The target is a DUF6894 domain-containing protein from Mesorhizobium. Its site spans a helix, neighbouring strands and a loop, where hydrophobic side chains lie among charged ones, most of them acidic.

Target sequence: MARFFFDLTDNGTSFPDTEGTDLPSLEAAEDEAARALLEIARDNMPDGAYRQVVLHVHDGTSAPVFVVKVTFELMRNGSLPARSV

Starting binder, a nanobody: EVQLLESGGGEVQPGGSLRLSCAASGFTFSRSGMSWYRQAPGKQREWVSYISNDGSTYYAESVKGRFTISRDNAKNTLYLQMSSLRAEDTAVYYCAKGYGLRRLRTLQRIAAVWGQGTLVTVKP

The two are predicted to dock like this:
């Protein structure tokens, strides 16, 4: 068991994890982070043309372990409004 | 657009009860964790209670046994039943939308969007 901290950033706004979660392995932490982000995407995206949520995962020693992100982006092929209007 | 509208605030005497409501729109309410926060005059906003999308409930120590959070997913409405109210419960109460996380309890309490608040005044 190791304790992992899952700091969340949502379009640049940060929410630090001060409690942490005990998990059996790094692979378990990666799976939890990925599944959490998929839940976030399902429940919170789309939201405008761009929304990005990131989990910055560390082990409480300030050493980064991994980062996982989910991004929604709507990109239109060549059909942008004219700048002069 | 996510919108949260709190109601049910007012003046009560110590020991009294109030029920707060939060009407939610613009997101899948049944998949989101929801919180109540409060902010007394001149103080920082503090967490009061959380209810997960699956109905698990959590409370700040200062309100345990006196407040009950609940939700009605069919009506897209969050509730806070407050009883045994004290003067220190006087605050603006805010409904807040979380990120809908079931897996990481520490993240369940993070507020993504805030309501405008409803004032609760408990007379001294």
């Amino acid at each position: 068991m190791a304790r992992f901290f899952f700091d969340l950033t949502d379009n640049g706004t940060s929410f630090p994890d001060t409690e942490g979660t005990d998990l059996p392995s790094l692979e378990a932490a990666e799976d939890e982070a990925a599944r959490a982000l998929l839940e976030i995407a399902r429940d919170n995206m789309p939201d405008g043309a761009y929304r990005q949520v990131v989990l910055h995962v560390h082990d409480g020693t300030s050493a980064p372990v991994f980062v996982v992100k989910v991004t929604f982006e709507l990109m239109r092929n060549g059909s942008l409004p004219a700048r002069s209007v | 657009e996510v919108q949260l509208l709190e109601s049910g605030g007012g003046e009560v005497q110590p020991g009294g009860s109030l029920r707060l409501s939060c009407a939610a729109s613009g997101f899948t309410f049944s998949r989101s964790g929801m919180s109540w926060y409060r902010q007394a005059p001149g103080k920082q906003r503090e967490w009061v209670s959380y209810i997960s999308n699956d109905g698990s409930t959590y409370y700040a120590e200062s309100v345990k046994g006196r407040f009950t959070i609940s939700r009605d997913n069919a009506k897209n409405t969050l509730y806070l039943q407050m009883s045994s109210l004290r003067a220190e419960d006087t605050a603006v109460y805010y409904c807040a939308k979380g990120y809908g996380l079931r897996r990481l309890r520490t993240l369940q309490r993070i507020a993504a969007v805030w309501g405008q608040g409803t004032l609760v005044t408990v007379k001294p």

All structures and binding effects here are computed, not measured. Numbering runs sequentially along each chain, without an antibody scheme. The nanobody meets the target mainly through its CDR3 loop, and every mutation lies in that loop unless noted. Each step is compared with the incumbent, the best design so far, and its mutations carry forward only if it takes that place.

Q: What happens on changing arginine 31 to asparagine in CDR1 and leucine 107 to tyrosine? Arg31 forms a salt bridge with target Asp43, close to Arg42, and Leu107 rests against target Phe6 and Leu55.

A: Computed binding goes down. No reliable bound structure emerges, so contacts cannot show which mutation is responsible.

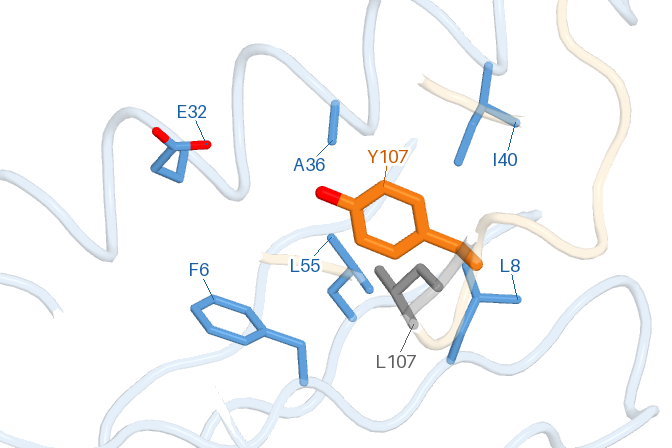
Leucine 107 to tyrosine near target Phe6 and Leu55, with the old side chain gray, the new one orange and target residues blue. Dashes in these pictures mark polar contacts in a single prediction; the text counts only contacts that most of the models share.

Q: What about glycine 100 to asparagine with leucine 101 to valine? Gly100 only grazes target Glu39 and Asp43, while Leu101 lies on Ala36 and Ile40 of the same helix.

A: The pair is expected to enhance affinity greatly, and this design becomes the incumbent. Asn100 hydrogen-bonds to target Asp43, Val101 stays on Ile40, and binder Leu104 reaches Ala36. The new bond and closer fit may outweigh contacts lost elsewhere, though neither mutation can be credited alone.

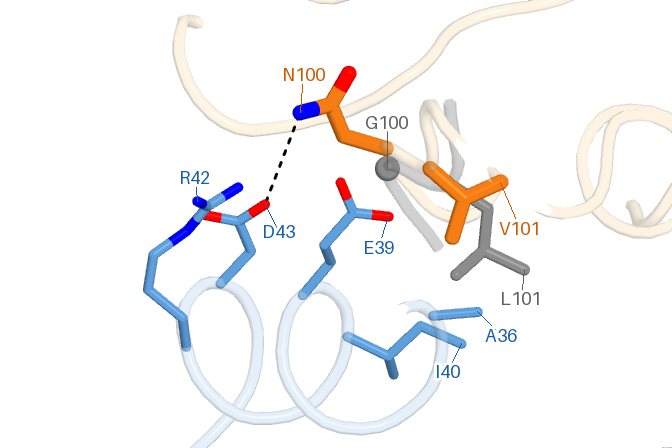
Glycine 100 to asparagine and leucine 101 to valine, beside target Ala36, Ile40 and Asp43.

Q: How do arginine 103 to leucine and threonine 106 to tyrosine fare? Arg103 pairs with target Glu32 and lies along Arg35 and Ala36; Thr106 hydrogen-bonds to target Asp17.

A: The predicted effect is negative. Leu103 touches target Glu32, and Tyr106 spreads over Phe15, Pro16 and Asp17, bonding to the Phe15 backbone. This packing may not repay the lost polar contacts, including a salt bridge from binder Arg102 to target Glu39.

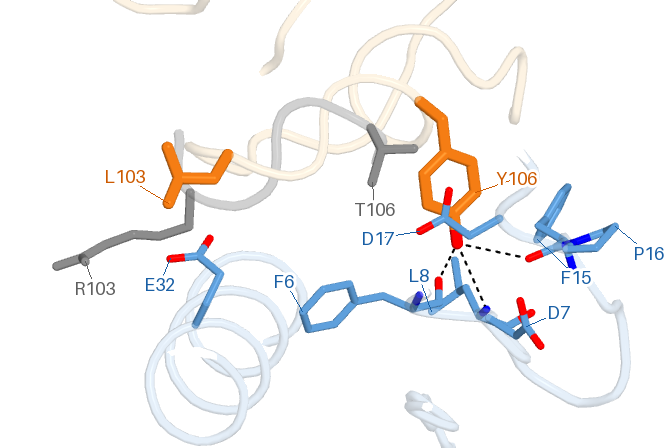
Arginine 103 to leucine and threonine 106 to tyrosine, with target Phe15, Asp17 and Glu32.

Q: What follows from arginine 31 to lysine in CDR1 plus arginine 103 to tryptophan? Arg31 now leans on target Asp43, and Arg103 bridges to target Glu32.

A: Computed binding falls steeply, and the binder cannot be placed with confidence. Tryptophan may be too bulky against the helix, but its effect is not separated from the lysine's.

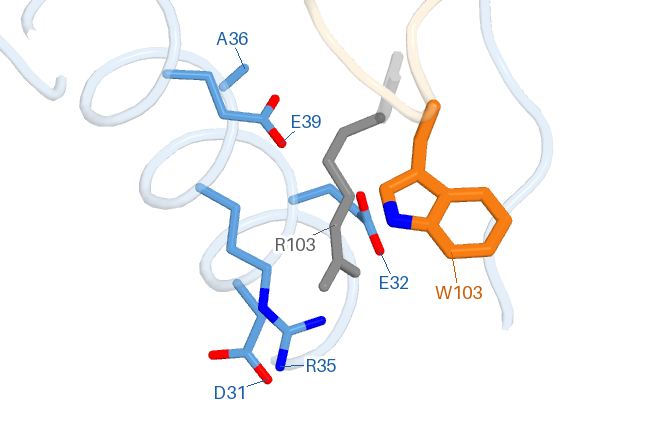
Arginine 103 to tryptophan, by target Glu32, Arg35 and Ala36.

Q: Binder Asn100 hydrogen-bonds to target Asp43, and binder Arg109 pairs with target Glu19. What do asparagine 100 to aspartate and arginine 109 to tyrosine do?

A: They are expected to reduce affinity sharply. There is no dependable pose to inspect, but adding a negative charge and removing a positive one plausibly suits these acidic partners poorly.

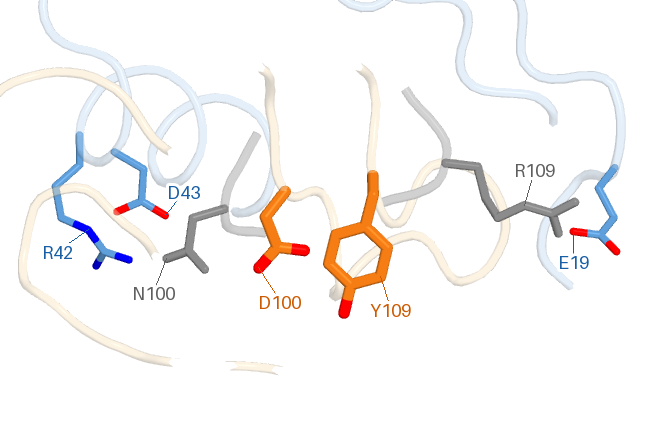
Asparagine 100 to aspartate and arginine 109 to tyrosine, with target Asp43 and Glu19.

Q: What does arginine 103 to alanine do by itself? The arginine runs past target Arg35 and Ala36 to its salt bridge with Glu32.

A: The predicted effect is strongly negative. Ala103 still touches target Arg35 and Ala36, and its backbone bonds to Glu39. The Glu32 bridge is gone, however, and binder Arg102 loses its own bridge to Glu39, so the cost may lie partly in how the surrounding loop responds.

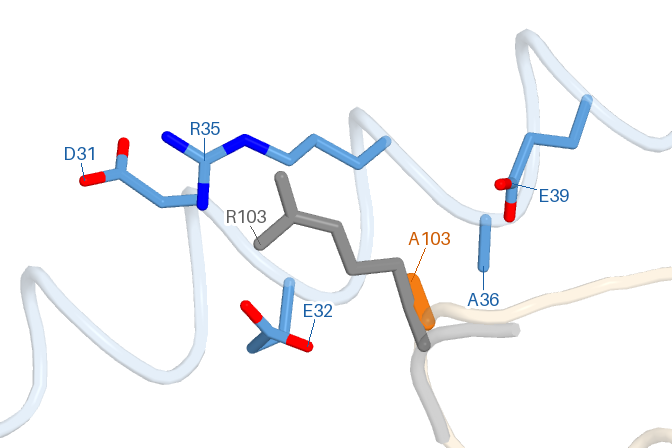
Arginine 103 to alanine, facing target Glu32, Arg35, Ala36 and Glu39.

Q: And tyrosine 99 to phenylalanine with arginine 103 to tyrosine? Tyr99 sits against target Leu8, Ile40 and Asn44 and hydrogen-bonds to Asp10; Arg103 pairs with target Glu32.

A: Computed binding declines. Phe99 keeps the packing but has no hydroxyl for target Asp10, and Tyr103 lies on target Arg35 and Glu39. Binder Asn100 also lets go of Asp43, making lost polar contacts a likely cause.

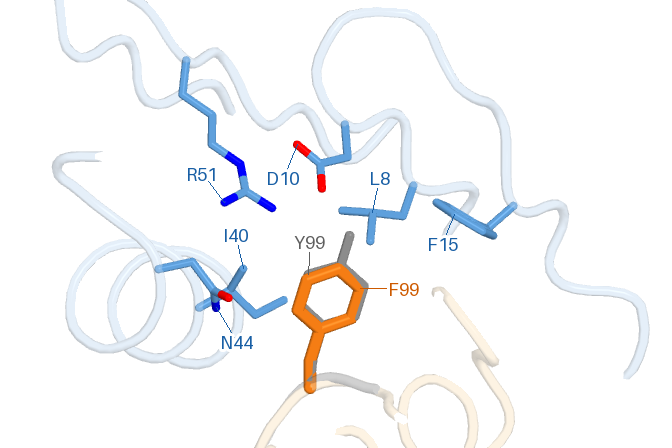
Tyrosine 99 to phenylalanine, among target Leu8, Asp10, Ile40 and Asn44.

Q: What comes of leucine 107 to isoleucine and arginine 109 to glycine? Leu107 touches target Leu55, and Arg109 bridges to target Glu19.

A: Predicted affinity drops a long way, with no trustworthy model of the complex. Glycine cannot make the salt bridge and may loosen the loop, while isoleucine's different branching could also contribute.

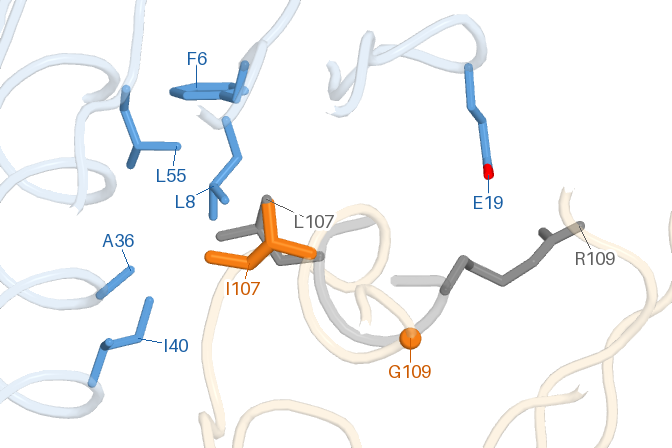
Leucine 107 to isoleucine and arginine 109 to glycine, with target Leu55 and Glu19.

Q: What is the effect of arginine 102 to serine? Arg102 holds target Glu39 by a backbone hydrogen bond and a salt bridge, and sits near target Arg42.

A: Computed binding goes up, and Ser102 joins the incumbent. It keeps the backbone bond and adds a side-chain hydrogen bond to Glu39. The likely benefit is holding that glutamate without bringing a positive charge close to Arg42.

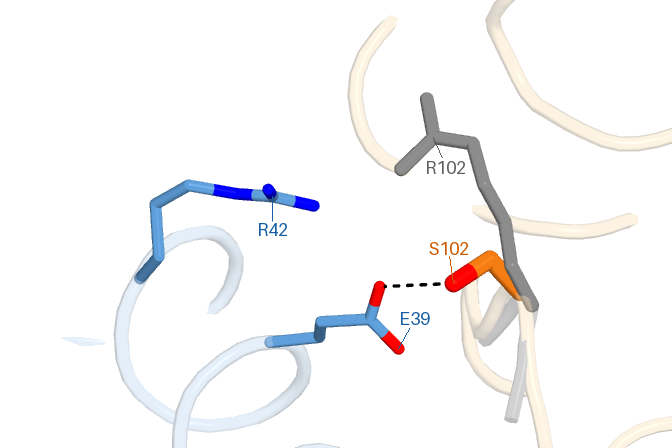
Arginine 102 to serine, beside target Glu39 and Arg42.

Q: How about tyrosine 99 to leucine with isoleucine 110 to arginine? Tyr99 contacts target Leu8, Asp10 and Ile40, and Ile110 covers target Leu8 and Phe15.

A: This step is expected to reduce affinity greatly. Leu99 retains only target Ile40. Arg110 keeps its neighbours, bridges to target Asp17 and bonds to the Phe6 backbone, but these gains apparently cannot offset losing the tyrosine, placing a charge on hydrophobic strand residues, or both.

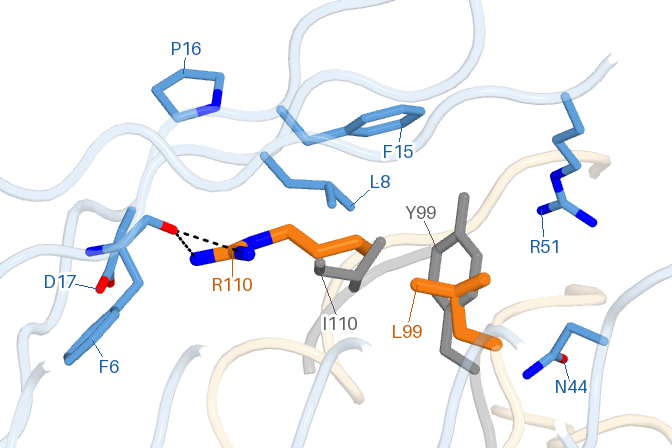
Tyrosine 99 to leucine and isoleucine 110 to arginine, near target Leu8, Phe15 and Asp17.

Q: Binder Asn100 and Ser102 hydrogen-bond to target Asp43 and Glu39, respectively. What happens with asparagine 100 to glycine and serine 102 to arginine?

A: Computed binding goes far down. Both positions make backbone bonds to those same partners, but the side-chain hydrogen bonds vanish. The loss is larger than the earlier gain from serine alone, suggesting that Asn100 matters too.

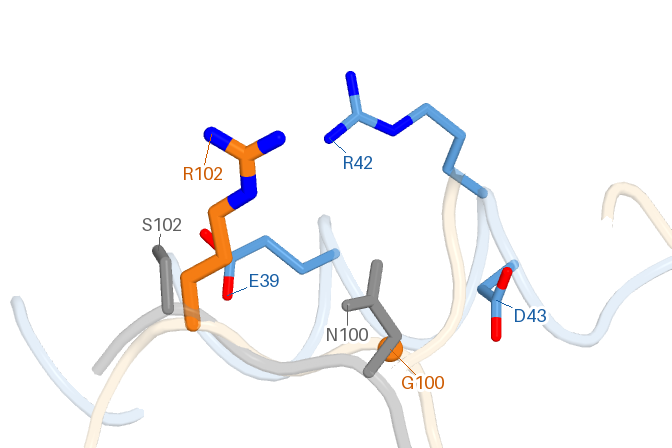
Asparagine 100 to glycine and serine 102 to arginine, with target Glu39, Arg42 and Asp43.

Q: What do leucine 104 to arginine and isoleucine 110 to arginine bring? Leu104 nestles among target Phe6, Thr21 and Glu32, and Ile110 lies on target Leu8 and Phe15.

A: The predicted effect is heavily negative, and the binding pose is uncertain. Although the site is acidic overall, these positions face largely nonpolar surface, where burying charges is probably costly.

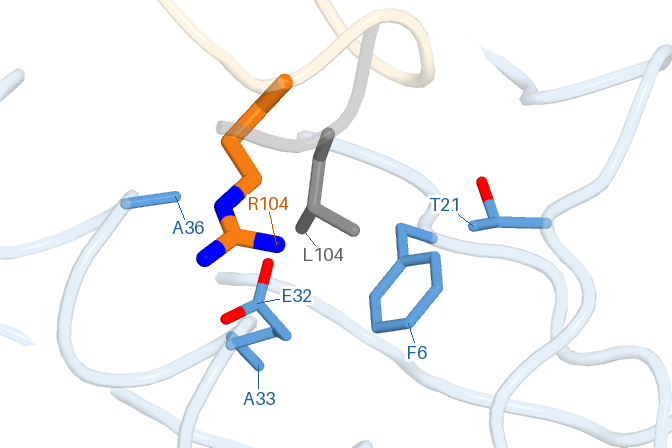
Leucine 104 to arginine, overlaid on the earlier design's pose, with target Phe6, Thr21 and Glu32.

Q: Binder Arg109 forms a salt bridge with Glu19 in the target's loop. How does arginine 109 to glutamine fare?

A: It is expected to reduce affinity. The shorter, neutral Gln109 hardly reaches Glu19. Because this mutation comes alone, it gives more direct evidence that the charge pair is useful.

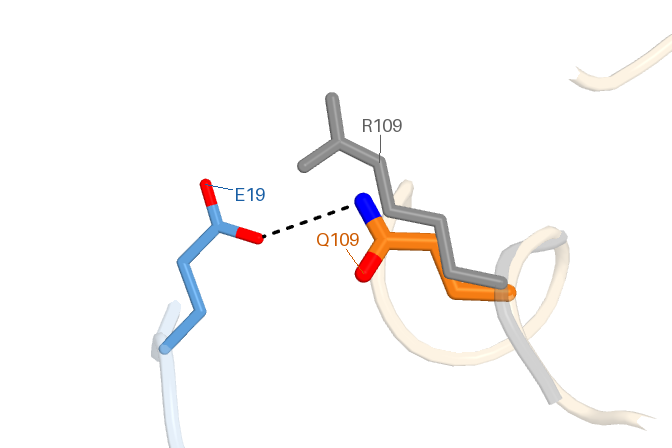
Arginine 109 to glutamine, opposite target Glu19.

Q: What about arginine 103 to serine with isoleucine 110 to threonine? Arg103 contacts target Glu32, Arg35 and Ala36, while Ile110 spans target Leu8 and Phe15.

A: Computed binding drops sharply. Ser103 trades the Glu32 salt bridge for hydrogen bonds to target Glu39, and Thr110 keeps target Phe15 but leaves Leu8. Thinner hydrophobic cover on the strands may contribute, though the two effects are entangled.

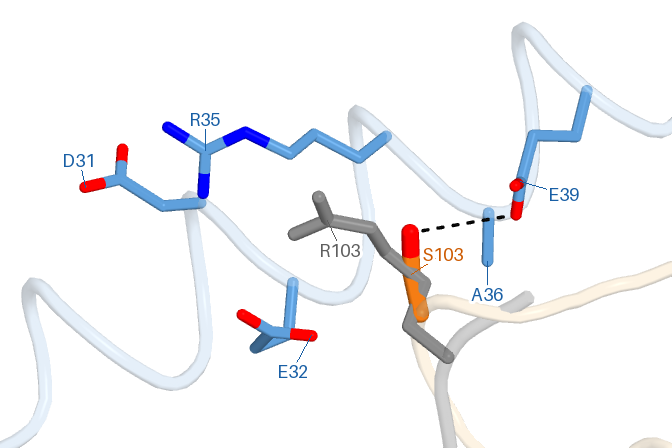
Arginine 103 to serine, by target Glu32, Arg35 and Glu39.

Q: Binder Asn100 hydrogen-bonds to Asp43 on the target's helix. What does asparagine 100 to glutamate do?

A: Its predicted effect is negative. Glu100 still touches Asp43, but the hydrogen bond gives way to neighbouring negative charges, which probably repel.

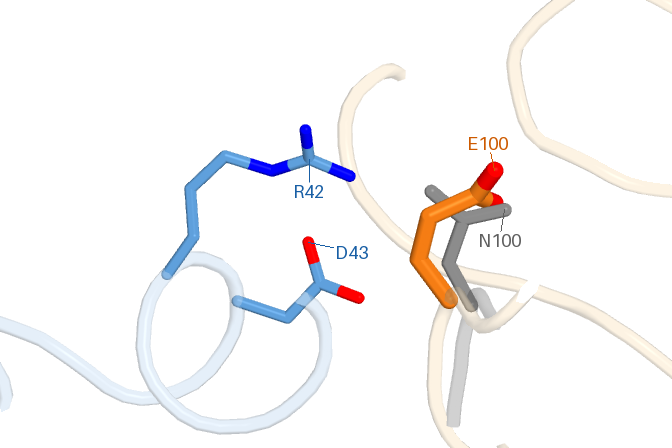
Asparagine 100 to glutamate, near target Arg42 and Asp43.

Q: What results from threonine 106 to arginine? In the incumbent, Thr106 rests against Asp17 and Glu19 of the target's loop.

A: Computed binding goes down, even though Arg106 bridges to target Asp17 and bonds to the Phe6 backbone. Binder Leu104 loses target Thr21 and binder Leu107 loses target Leu55, so accommodating the long side chain may disturb nearby packing.

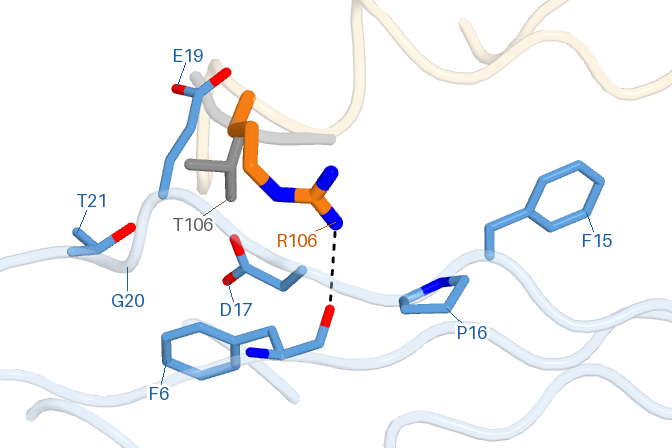
Threonine 106 to arginine, with target Phe6, Asp17 and Glu19.

Q: How does arginine 103 to alanine fare alongside alanine 112 to threonine? Arg103 pairs with target Glu32 near the like-charged Arg35, and Ala112 just brushes target Phe15.

A: The predicted effect is positive, and both mutations enter the incumbent. Ala103 fits against target Arg35 and Ala36 with a backbone bond to Glu39, Thr112 settles on target Phe15, and binder Leu104 gains target Ala33 and Ala36. The same alanine was strongly unfavourable earlier. The difference may come from Thr112, from having serine at binder position 102, or from both.

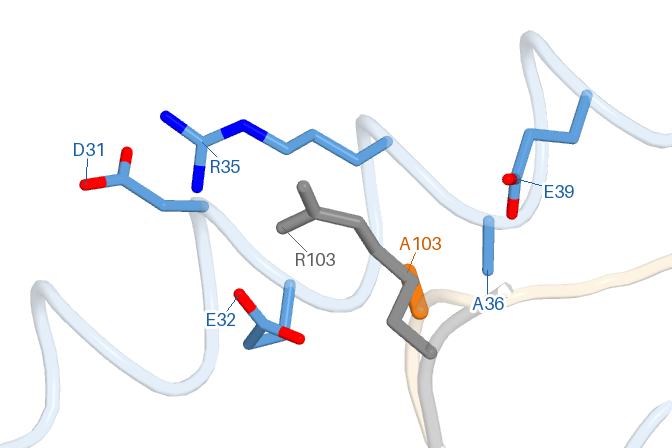
Arginine 103 to alanine, beside target Glu32, Arg35, Ala36 and Glu39.

Q: What follows from leucine 104 to glutamate and isoleucine 110 to leucine? Leu104 sits among target Phe6, Glu32, Ala33 and Ala36, and Ile110 touches target Leu8 and Phe15.

A: Together they are expected to reduce affinity severely, and no convincing complex is found. A carboxylate in a hydrophobic spot beside Glu32 is the likelier cause, but it is not tested alone.

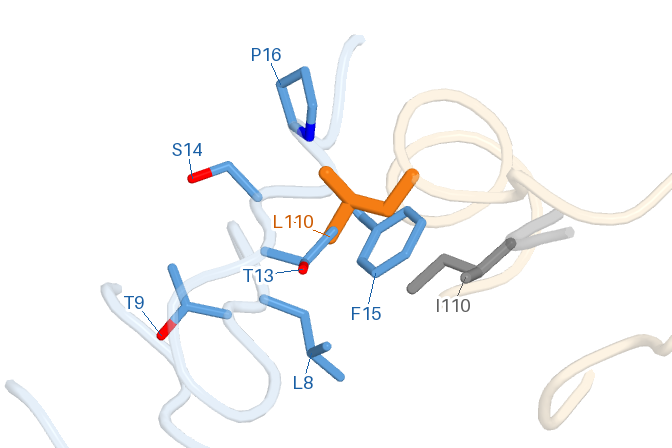
Isoleucine 110 to leucine, overlaid on the earlier design's pose, with target Leu8 and Phe15.

Q: What happens with arginine 31 to aspartate in CDR1 and arginine 109 to methionine? Arg31 only skims target Arg42 and Asp43, while Arg109 pairs with target Glu19.

A: Computed binding falls greatly. Neither new residue holds a steady contact, and binder Ala103 loses its hold on the helix. Binder Arg105 takes over Glu19, but a less positive binder may still match this acidic site poorly.

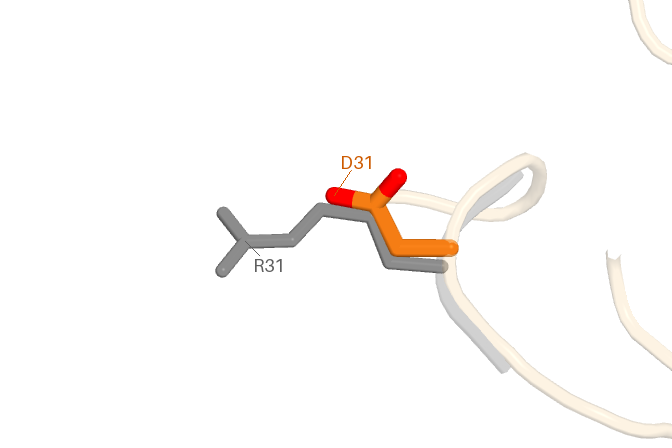
Arginine 31 to aspartate, with the old binder overlaid on the new pose and no target residue near enough to draw.

The best design overall combines glycine 100 to asparagine, leucine 101 to valine, arginine 102 to serine, arginine 103 to alanine and alanine 112 to threonine. Its predicted binding is far better than the start's, and its interface is modelled with confidence.

Final sequence: EVQLLESGGGEVQPGGSLRLSCAASGFTFSRSGMSWYRQAPGKQREWVSYISNDGSTYYAESVKGRFTISRDNAKNTLYLQMSSLRAEDTAVYYCAKGYNVSALRTLQRIATVWGQGTLVTVKP

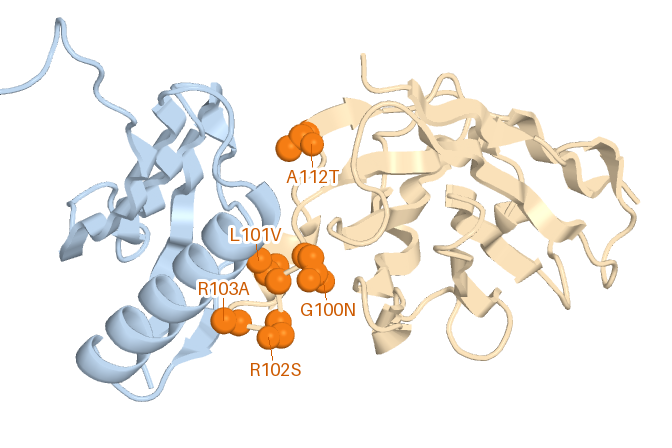
The whole final complex, with the target pale blue, the binder pale orange and side chains that differ from the start as orange spheres.

The predictions favour an interface carried by CDR3, with a hydrophobic centre. Binder Tyr99 covers target Leu8 and Ile40 while bonding to Asp10, and binder Leu104 fits between target Phe6 and the helix. Binder Val101, Leu107, Ile110 and Thr112 extend the packing across target Ile40, Leu55, Leu8 and Phe15.

Around that centre, they favour compact, neutral hydrogen-bonding residues: binder Asn100 for target Asp43, Ser102 for Glu39 and Thr106 for Asp17. Arginine suits binder position 109, opposite target Glu19. Position 103 depends on context, with alanine favoured only in the company of Ser102 and Thr112.

The predictions argue against acids at binder position 100, arginine at 102 or 106, and removing the charge at 109. Less directly, through paired mutations, they also discourage charges at 104 or 110 and replacing Tyr99. Even on this acidic site, an extra salt bridge is not expected to help if it comes at the expense of hydrophobic fit.